Researcher: The target is a putative Fis-like DNA-binding protein from Pseudomonadota.

Target sequence: MINENEIDRTVRRAIEKYFKDLDGETPCGIYDMVIRCVEKPLIETVLRYSGGNQTRAAELLGLNRNTLRKKMKAYRIK

Starting nanobody, numbered sequentially: QVQLQESGGGLVQPGGSLRLSCAASGDIRGTNSVGWYRQAPGHQRELVAVKFALLDDIYTESVKGRFTISRDNARKMVYLQMNSLKPEDTAVYYCNAEILNRDSPDRTFYDYWGQGTQVTVSS

Folding the sequences together gives this model.
């Protein structure tokens, strides 16, 4: 058994909820859903820190600017 | 591919209740969220309530305690129970679903929207 931290516990609970809500139906897109749950608040927080400056936010995130803009569009971040 | 159709809107007195329904057709596997948004004339579309696959439900502050979002996966239905309605709840209500595009190499989620249903709360 792996020792649990706050992130581990949160991810485990979310996936368990998803499996229960499906009630035996085939799961789909779990990886993409988890990544979206993490990336959206990450990008929003760094953008806020950067005063909305996408170039600076991209540098802090370690993403190129085009990748950041693509993720912002996909996640509906202004 | 996926289509959403709202129903249940109408005219209601302040303090009254309505239940909106949203029927989905097509392949809805990979749904990340379902939700309700509303738009009054001259205003931007605003979030009302969202039910997530992985996260707790969220509600805009003005509807907390009065509105409840629910989902019936077997019937591909999403509901919005609206109680204690106020004139400021008057708007066109839109159903939304955010669904993984499994054909996309970029692993993107597409937003699907219904055509909207009018809710009018007037004395």
């Amino acid at each position: 058994m792996i020792n649990e931290n706050e992130i581990d516990r949160t991810v485990r609970r979310a996936i368990e909820k998803y499996f229960k809500d499906l009630d035996g139906e085939t799961p789909c897109g779990i990886y993409d859903m988890v990544i979206r749950c993490v990336e959206k608040p990450l990008i929003e927080t760094v953008l806020r820190y950067s005063g909305g400056n996408q170039t600076r936010a991209a540098e802090l995130l370690g993403l190129n600017r085009n990748t950041l803009r693509k993720k912002m569009k996909a996640y509906r971040i202004k | 591919q996926v289509q959403l159709q709202e129903s249940g809107g109408g005219l209601v007195q302040p303090g009254g209740s309505l239940r909106l329904s949203c029927a989905a057709s097509g392949d809805i596997r990979g749904t990340n969220s379902v939700g309700w948004y509303r738009q009054a004339p001259g205003h931007q579309r605003e979030l009302v309530a969202v039910k997530f696959a992985l996260l707790d439900d969220i509600y805009t502050e003005s509807v907390k305690g009065r509105f409840t979002i629910s989902r019936d996966n077997a019937r591909k239905m999403v509901y919005l129970q609206m109680n204690s309605l106020k004139p400021e709840d008057t708007a066109v209500y839109y159903c939304n679903a955010e669904i993984l595009n499994r054909d996309s190499p970029d692993r993107t989620f597409y937003d699907y929207w219904g055509q909207g249903t009018q809710v009018t709360v007037s004395s």

Modeller: The structures and binding effects, however plausible, are computed rather than measured.

Researcher: The nanobody's Leu54 nestles among the target's Ala14, Tyr18, Met33, Val34 and Cys37, and its Phe109 lies against target Asp32, Met33 and Arg36. Does binding rise after L54V/F109Y?

Modeller: No, predicted binding falls sharply, so the starting design remains the current lead. No reliable pose emerges. Valine may be too short for that hydrophobic patch, but either change could be responsible.

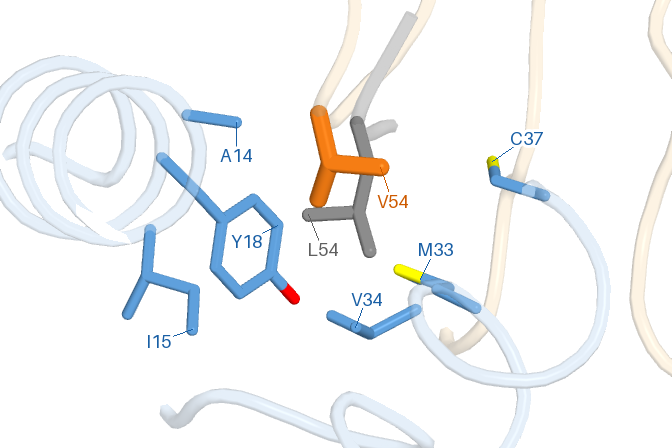
L54V near target Ala14, Tyr18, Met33 and Cys37, with the old side chain gray, the new one orange and target residues blue. Only one of the repeated predictions is pictured each time, with dashes for its possible hydrogen bonds; only those that persist from model to model count as bonds in the text.

Researcher: Asn32 touches target Met33, and Leu55 touches target Cys37. Does N32L/L55Y retain, exceed or fall short of the current lead's binding?

Modeller: It exceeds it in the predictions, and both changes are kept. Leu32 covers target Met33, Arg36 and Cys37, suggesting that a nonpolar side chain suits this surface, while Tyr55 only grazes Lys17 and Cys37. Nanobody Arg71 gains a salt bridge to target Glu25, though Glu98 loses its bridge to target Arg76.

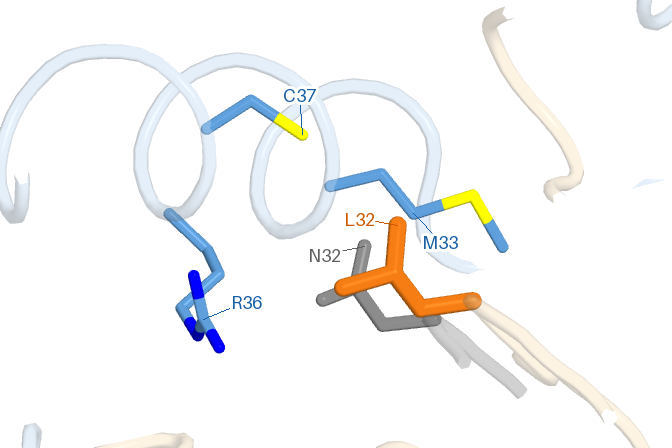
N32L beside target Met33, Arg36 and Cys37.

Researcher: Phe52 hydrogen-bonds through its backbone to target Lys17, and Thr108 rests on target Ala74. Where does F52W/T108V stand against the current lead?

Modeller: Ahead in predicted binding, so it takes over. Both contacts persist, leaving the gain unexplained, although valine may suit the alanine's methyl group better than polar threonine does.

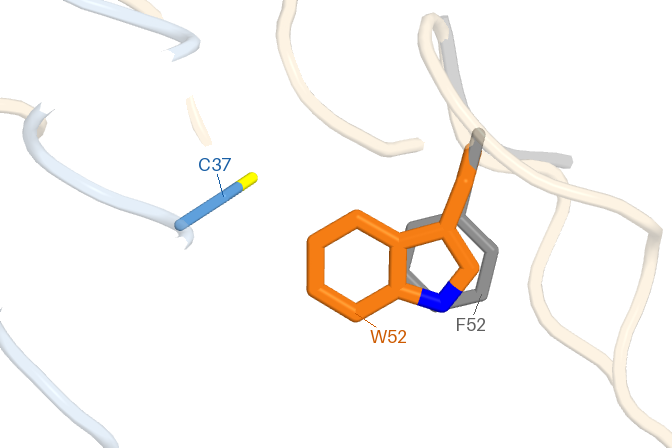
F52W with target Cys37.

Researcher: Asp56 brushes target Lys17, and Leu100 leans on target Asp32. What does D56P/L100F do to the strength of the complex?

Modeller: It is predicted to weaken it. Pro56 still brushes Lys17, and Phe100 reaches target Gly29 as well as Asp32. Proline may strain its loop, or the aromatic ring may fit poorly.

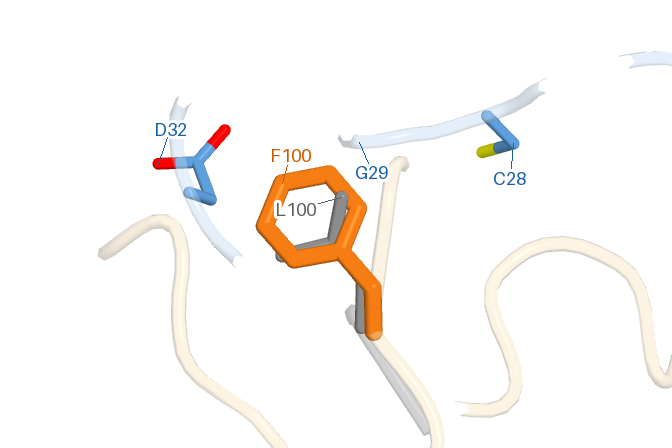
L100F beside target Cys28, Gly29 and Asp32.

Researcher: Gly30 skims target Cys28 and Met33, and Tyr110 skims target Arg76. Would G30L/Y110R leave binding unaffected?

Modeller: No, modelled binding drops. Leu30 settles on Cys28 and nanobody Arg29 gains contacts, but Ala53 leaves target Tyr18. Arg110 stays near Arg76, so like charges may also repel.

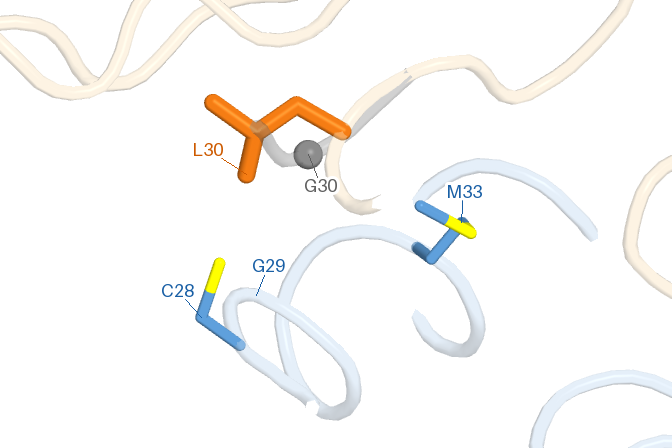
G30L with target Cys28, Gly29 and Met33.

Researcher: Asp56 lightly touches target Lys17, and Arg102 lies on target Cys28. Does binding rise after D56S/R102K?

Modeller: No, the prediction stays about flat, and the current lead stands. Ser56 has no stable contact, while Lys102 keeps Cys28, suggesting that another long side chain can serve there.

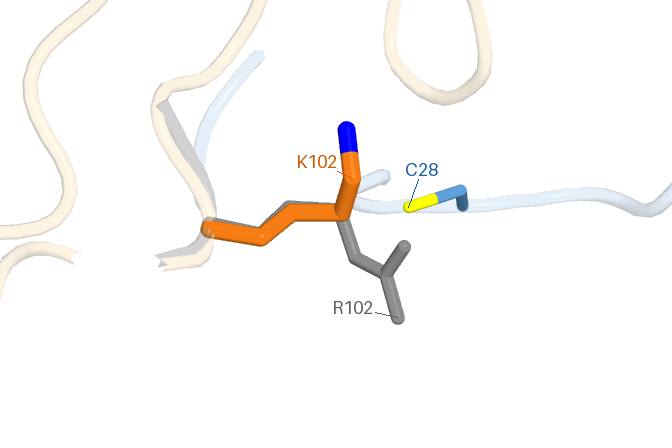
R102K beside target Cys28.

Researcher: Arg29 rests on target Cys28, and Gly30 grazes Cys28 and Met33. Tyr110 skims target Arg76, which forms a salt bridge with Asp111. Does R29Y/G30K/Y110E/D111S retain, exceed or fall short of the current lead's binding?

Modeller: It is predicted to fall far short. Tyr29 adds target Gly29, and Lys30 bonds to target Tyr18, Glu25 and Cys28, but Glu110 and Ser111 have no lasting contacts. Losing the Arg76 bridge, or crowding lysine into glycine's place, may outweigh the gains.

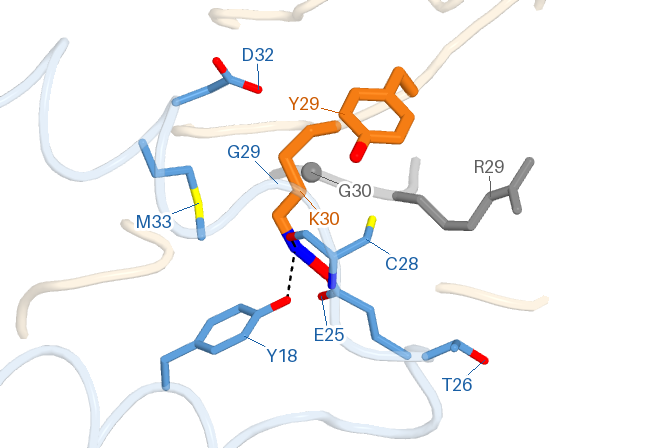
G30K and R29Y near target Tyr18, Glu25, Cys28, Gly29 and Met33.

Researcher: Ile28, Asp106 and Tyr110 graze target Glu25, Lys70 and Arg76 respectively, and Trp52's backbone bonds to target Lys17. Where does I28T/W52H/D106E/Y110E stand?

Modeller: Ahead in modelled binding, and all four changes carry forward. His52 keeps the backbone bond, while the other three make no steady contact. Nanobody Ala53 and Leu54 regain target Met33 and Cys37 respectively, although Leu32 lets go of Cys37. Better seating of the CDR2 loop may explain the gain.

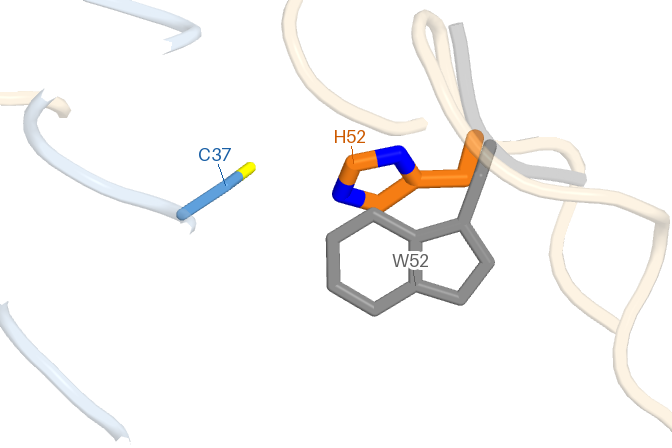
W52H with target Cys37.

Researcher: Thr31 brushes target Met33, and Leu100 sits against target Asp32. What does T31A/L100R do to the complex?

Modeller: It greatly weakens it in the predictions. Ala31 still brushes Met33 and Arg100 forms a salt bridge with Asp32, but Arg102 loses target Cys28. Stripping water from the new charge may cost more than the bridge repays.

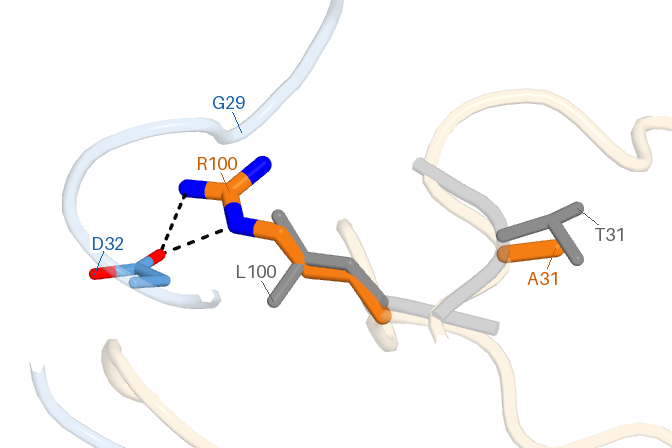
L100R and T31A with target Gly29 and Asp32.

Researcher: Ala53 bonds to target Lys17 and touches Tyr18 and Met33, while Leu54 fills the hydrophobic patch. Arg102 meets target Cys28, and Arg107 pairs with target Asp32. Would A53E/L54V/R102W/R107K leave binding unaffected?

Modeller: No, predicted binding drops steeply, with no dependable pose. A charge and a shortened side chain plausibly both suit the hydrophobic patch poorly.

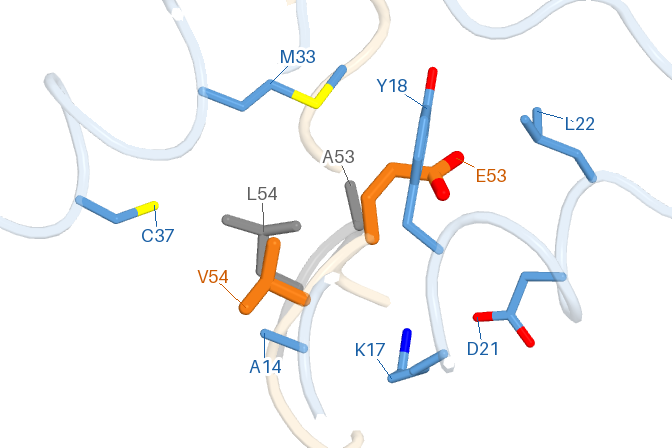
L54V and A53E laid onto the earlier design's pose, near target Ala14, Lys17, Tyr18 and Met33.

Researcher: Leu32 covers target Met33 and Arg36, and Asp56 grazes target Lys17. Does binding rise after L32F/D56Q?

Modeller: No, it is expected to fall. Phe32 adds target Cys37 and Gln56 still grazes Lys17, so the contacts do not explain the loss.

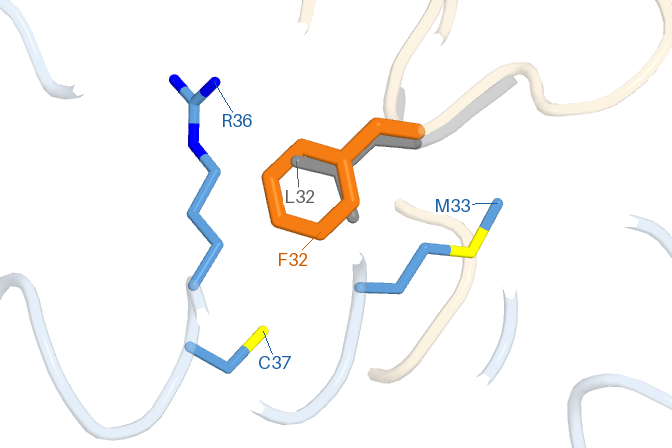
L32F beside target Met33, Arg36 and Cys37.

Researcher: Leu54 occupies its patch, and Tyr55 now hydrogen-bonds to target Lys17 and Cys37. Arg102 touches target Cys28, and Phe109 spans target Asp32, Met33 and Arg36. Does L54F/Y55F/R102I/F109Y retain, exceed or fall short of the current lead's binding?

Modeller: It falls short, as computed. Phe54 adds target Ile15 and Tyr18, and Ile102 keeps Cys28, but Phe55 loses both hydrogen bonds and Tyr109 leaves Met33 for contacts with target Ala74 and Tyr75. Those losses may outweigh the extra packing.

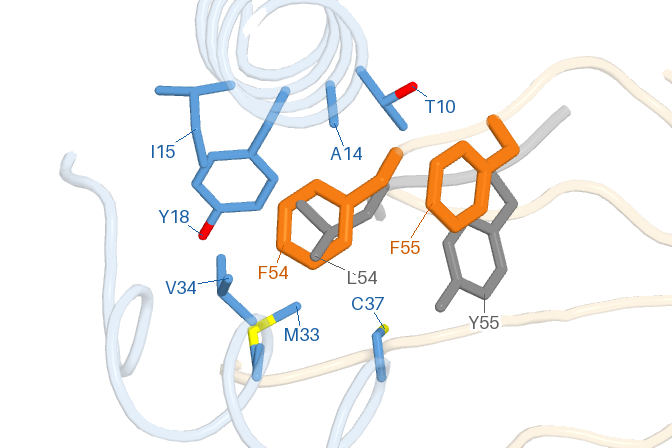
L54F and Y55F near target Ala14, Ile15, Tyr18, Met33 and Cys37.

Researcher: Arg29 and, faintly, Gly30 meet target Cys28. Leu32 covers target Met33 and Arg36, and Tyr55 bonds to target Lys17 and Cys37. Where does R29S/G30R/L32P/Y55N stand?

Modeller: Far behind in predicted binding, with no trustworthy placement. Proline may distort CDR1, while asparagine cannot match tyrosine's reach.

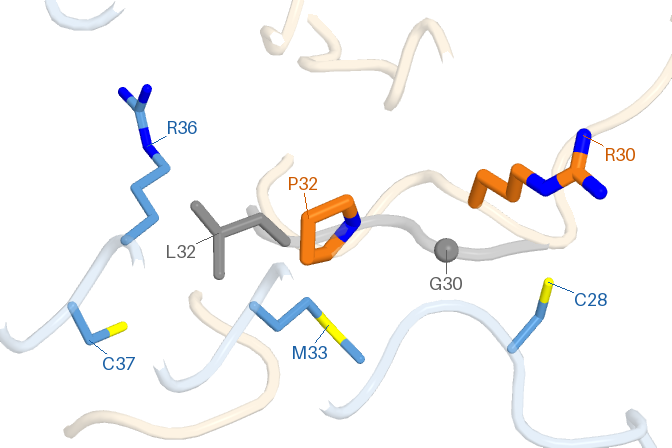
L32P and G30R with target Cys28, Met33, Arg36 and Cys37.

Researcher: Leu32 lies on target Met33 and Arg36, His52 bonds to target Lys17, Val108 touches target Ala74, and Ile58 has no steady partner. What does L32N/H52K/I58E/V108P do to the complex?

Modeller: It is predicted to weaken it severely, leaving the pose uncertain. Returning to Asn32 may sacrifice nonpolar packing, and proline may bend CDR3.

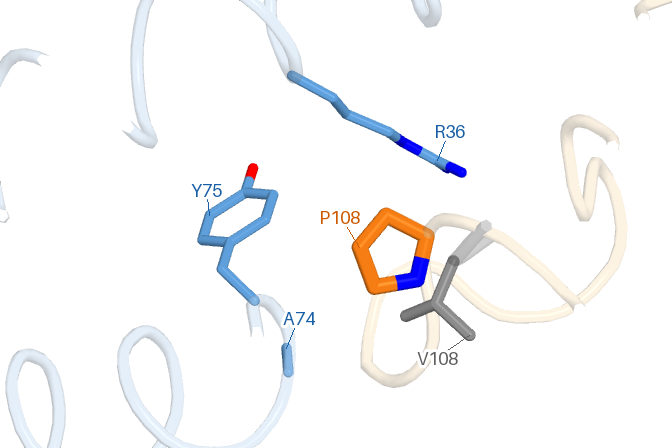
V108P near target Arg36, Ala74 and Tyr75.

Researcher: Gly30 skims target Cys28 and Met33, and Leu32 presses on Met33 and Arg36. Would G30S/L32G leave binding unaffected?

Modeller: No, computed binding drops sharply. Ser30 bonds to the Cys28 backbone, but Gly32 hardly reaches Met33. Nanobody Arg29, Ala53 and Tyr55 also lose contacts, suggesting that leucine helps seat both CDR1 and CDR2.

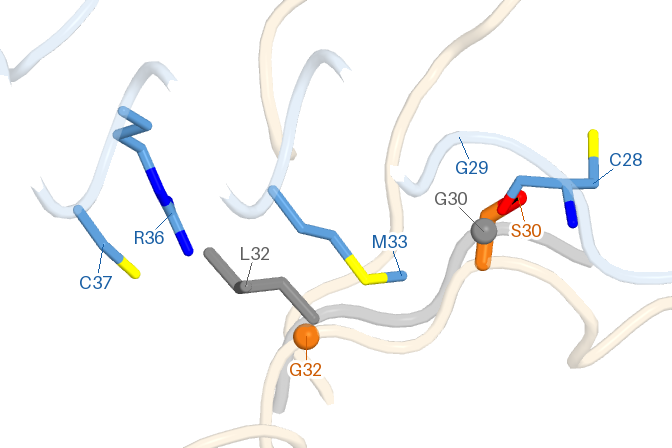
L32G and G30S with target Cys28, Met33, Arg36 and Cys37.

Researcher: Gly30 grazes target Met33, against which Leu32, Ala53 and Leu54 all pack. Does binding rise after G30S/L32F/A53S/L54T?

Modeller: No, predicted binding falls a long way. Ser30 bonds to target Cys28, but all four positions lose Met33, and Ser53 lacks the backbone bond to target Lys17. Small polar side chains probably cover this oily surface poorly.

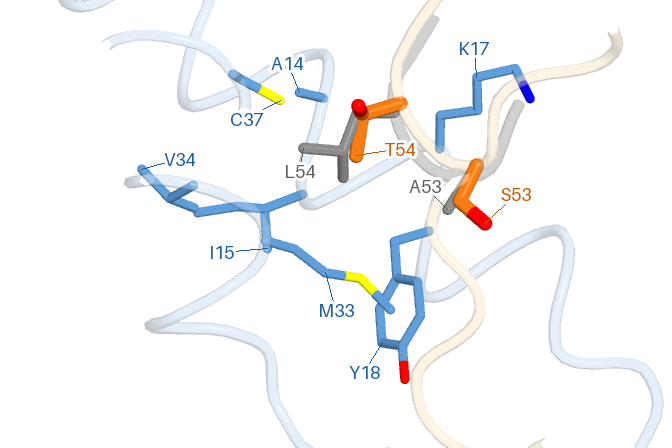
L54T and A53S near target Ala14, Lys17, Tyr18, Met33 and Cys37.

Researcher: Thr31 brushes target Met33, and Arg107 forms a salt bridge with target Asp32. Does T31S/R107W retain, exceed or fall short of the current lead's binding?

Modeller: It falls short in the model. Ser31 keeps its faint contact, while uncharged Trp107 only grazes Asp32, making the lost bridge the likely cause.

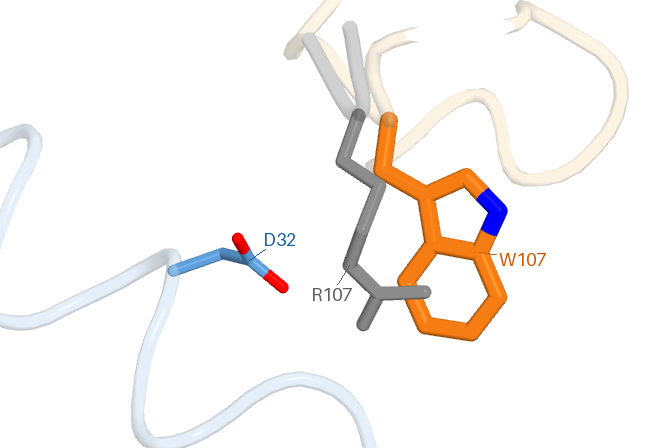
R107W beside target Asp32.

Researcher: Tyr55 bonds to target Lys17 and Cys37, and Glu98 pairs with target Arg36. Arg102 touches target Cys28, and Phe109 spans target Asp32, Met33 and Arg36. Where does Y55L/E98G/R102L/F109Y stand?

Modeller: Far behind in expected binding. Leu102 adds target Gly29 and Tyr109 bonds to target Arg76, but Tyr109 leaves Asp32 and Met33, Leu55 loses the hydrogen bonds, and Gly98 loses the salt bridge. These losses probably compound.

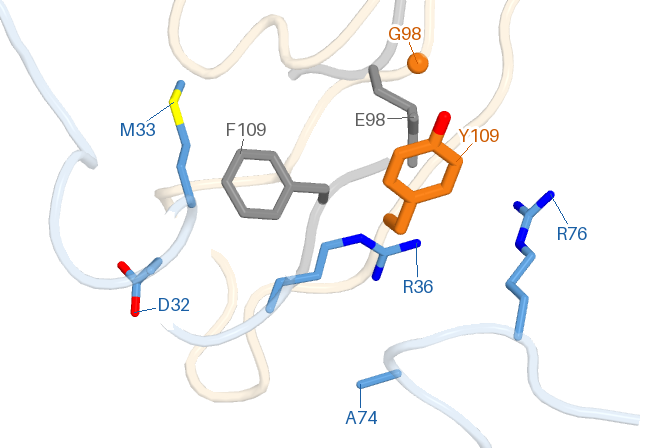
F109Y and E98G with target Asp32, Met33, Arg36 and Arg76.

Researcher: Which design is best overall?

Modeller: The one carrying I28T/N32L/F52H/L55Y/D106E/T108V/Y110E. Its predicted binding is far better than the starting nanobody's, with moderate confidence in the interface.

Final sequence: QVQLQESGGGLVQPGGSLRLSCAASGDTRGTLSVGWYRQAPGHQRELVAVKHALYDDIYTESVKGRFTISRDNARKMVYLQMNSLKPEDTAVYYCNAEILNRDSPERVFEDYWGQGTQVTVSS

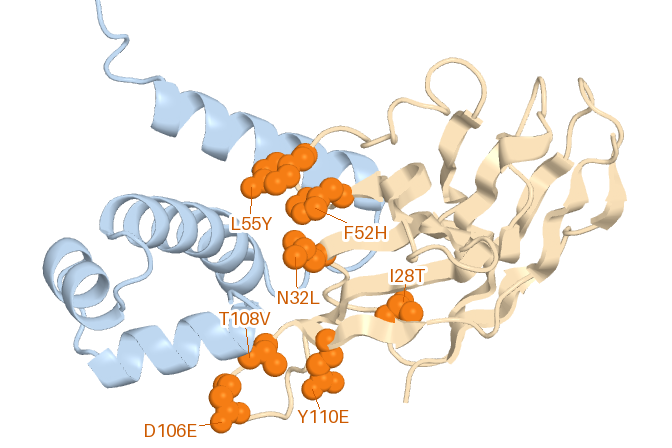
The final complex, with the target pale blue, the nanobody pale orange and side chains that differ from the start as orange spheres.

Researcher: What does this target want from a binder?

Modeller: Changes always come in groups here, so individual preferences are inferences. The predictions favor a nonpolar core of nanobody Leu32, Ala53, Leu54 and Phe109 around target Met33, with Leu100 and Val108 packing nearby. They favor backbone bonds from CDR2 to target Lys17, and Tyr55 bonding to the backbone of target Cys37. Complementary charges complete the site, with nanobody Glu98, Arg107 and Asp111 facing target Arg36, Asp32 and Arg76 respectively.

The predictions disfavor shrinking the core leucines or swapping them for phenylalanine, making the core polar, replacing nanobody Gly30, adding loop prolines and removing those salt bridges. Extra contacts alone do not reliably improve predicted binding.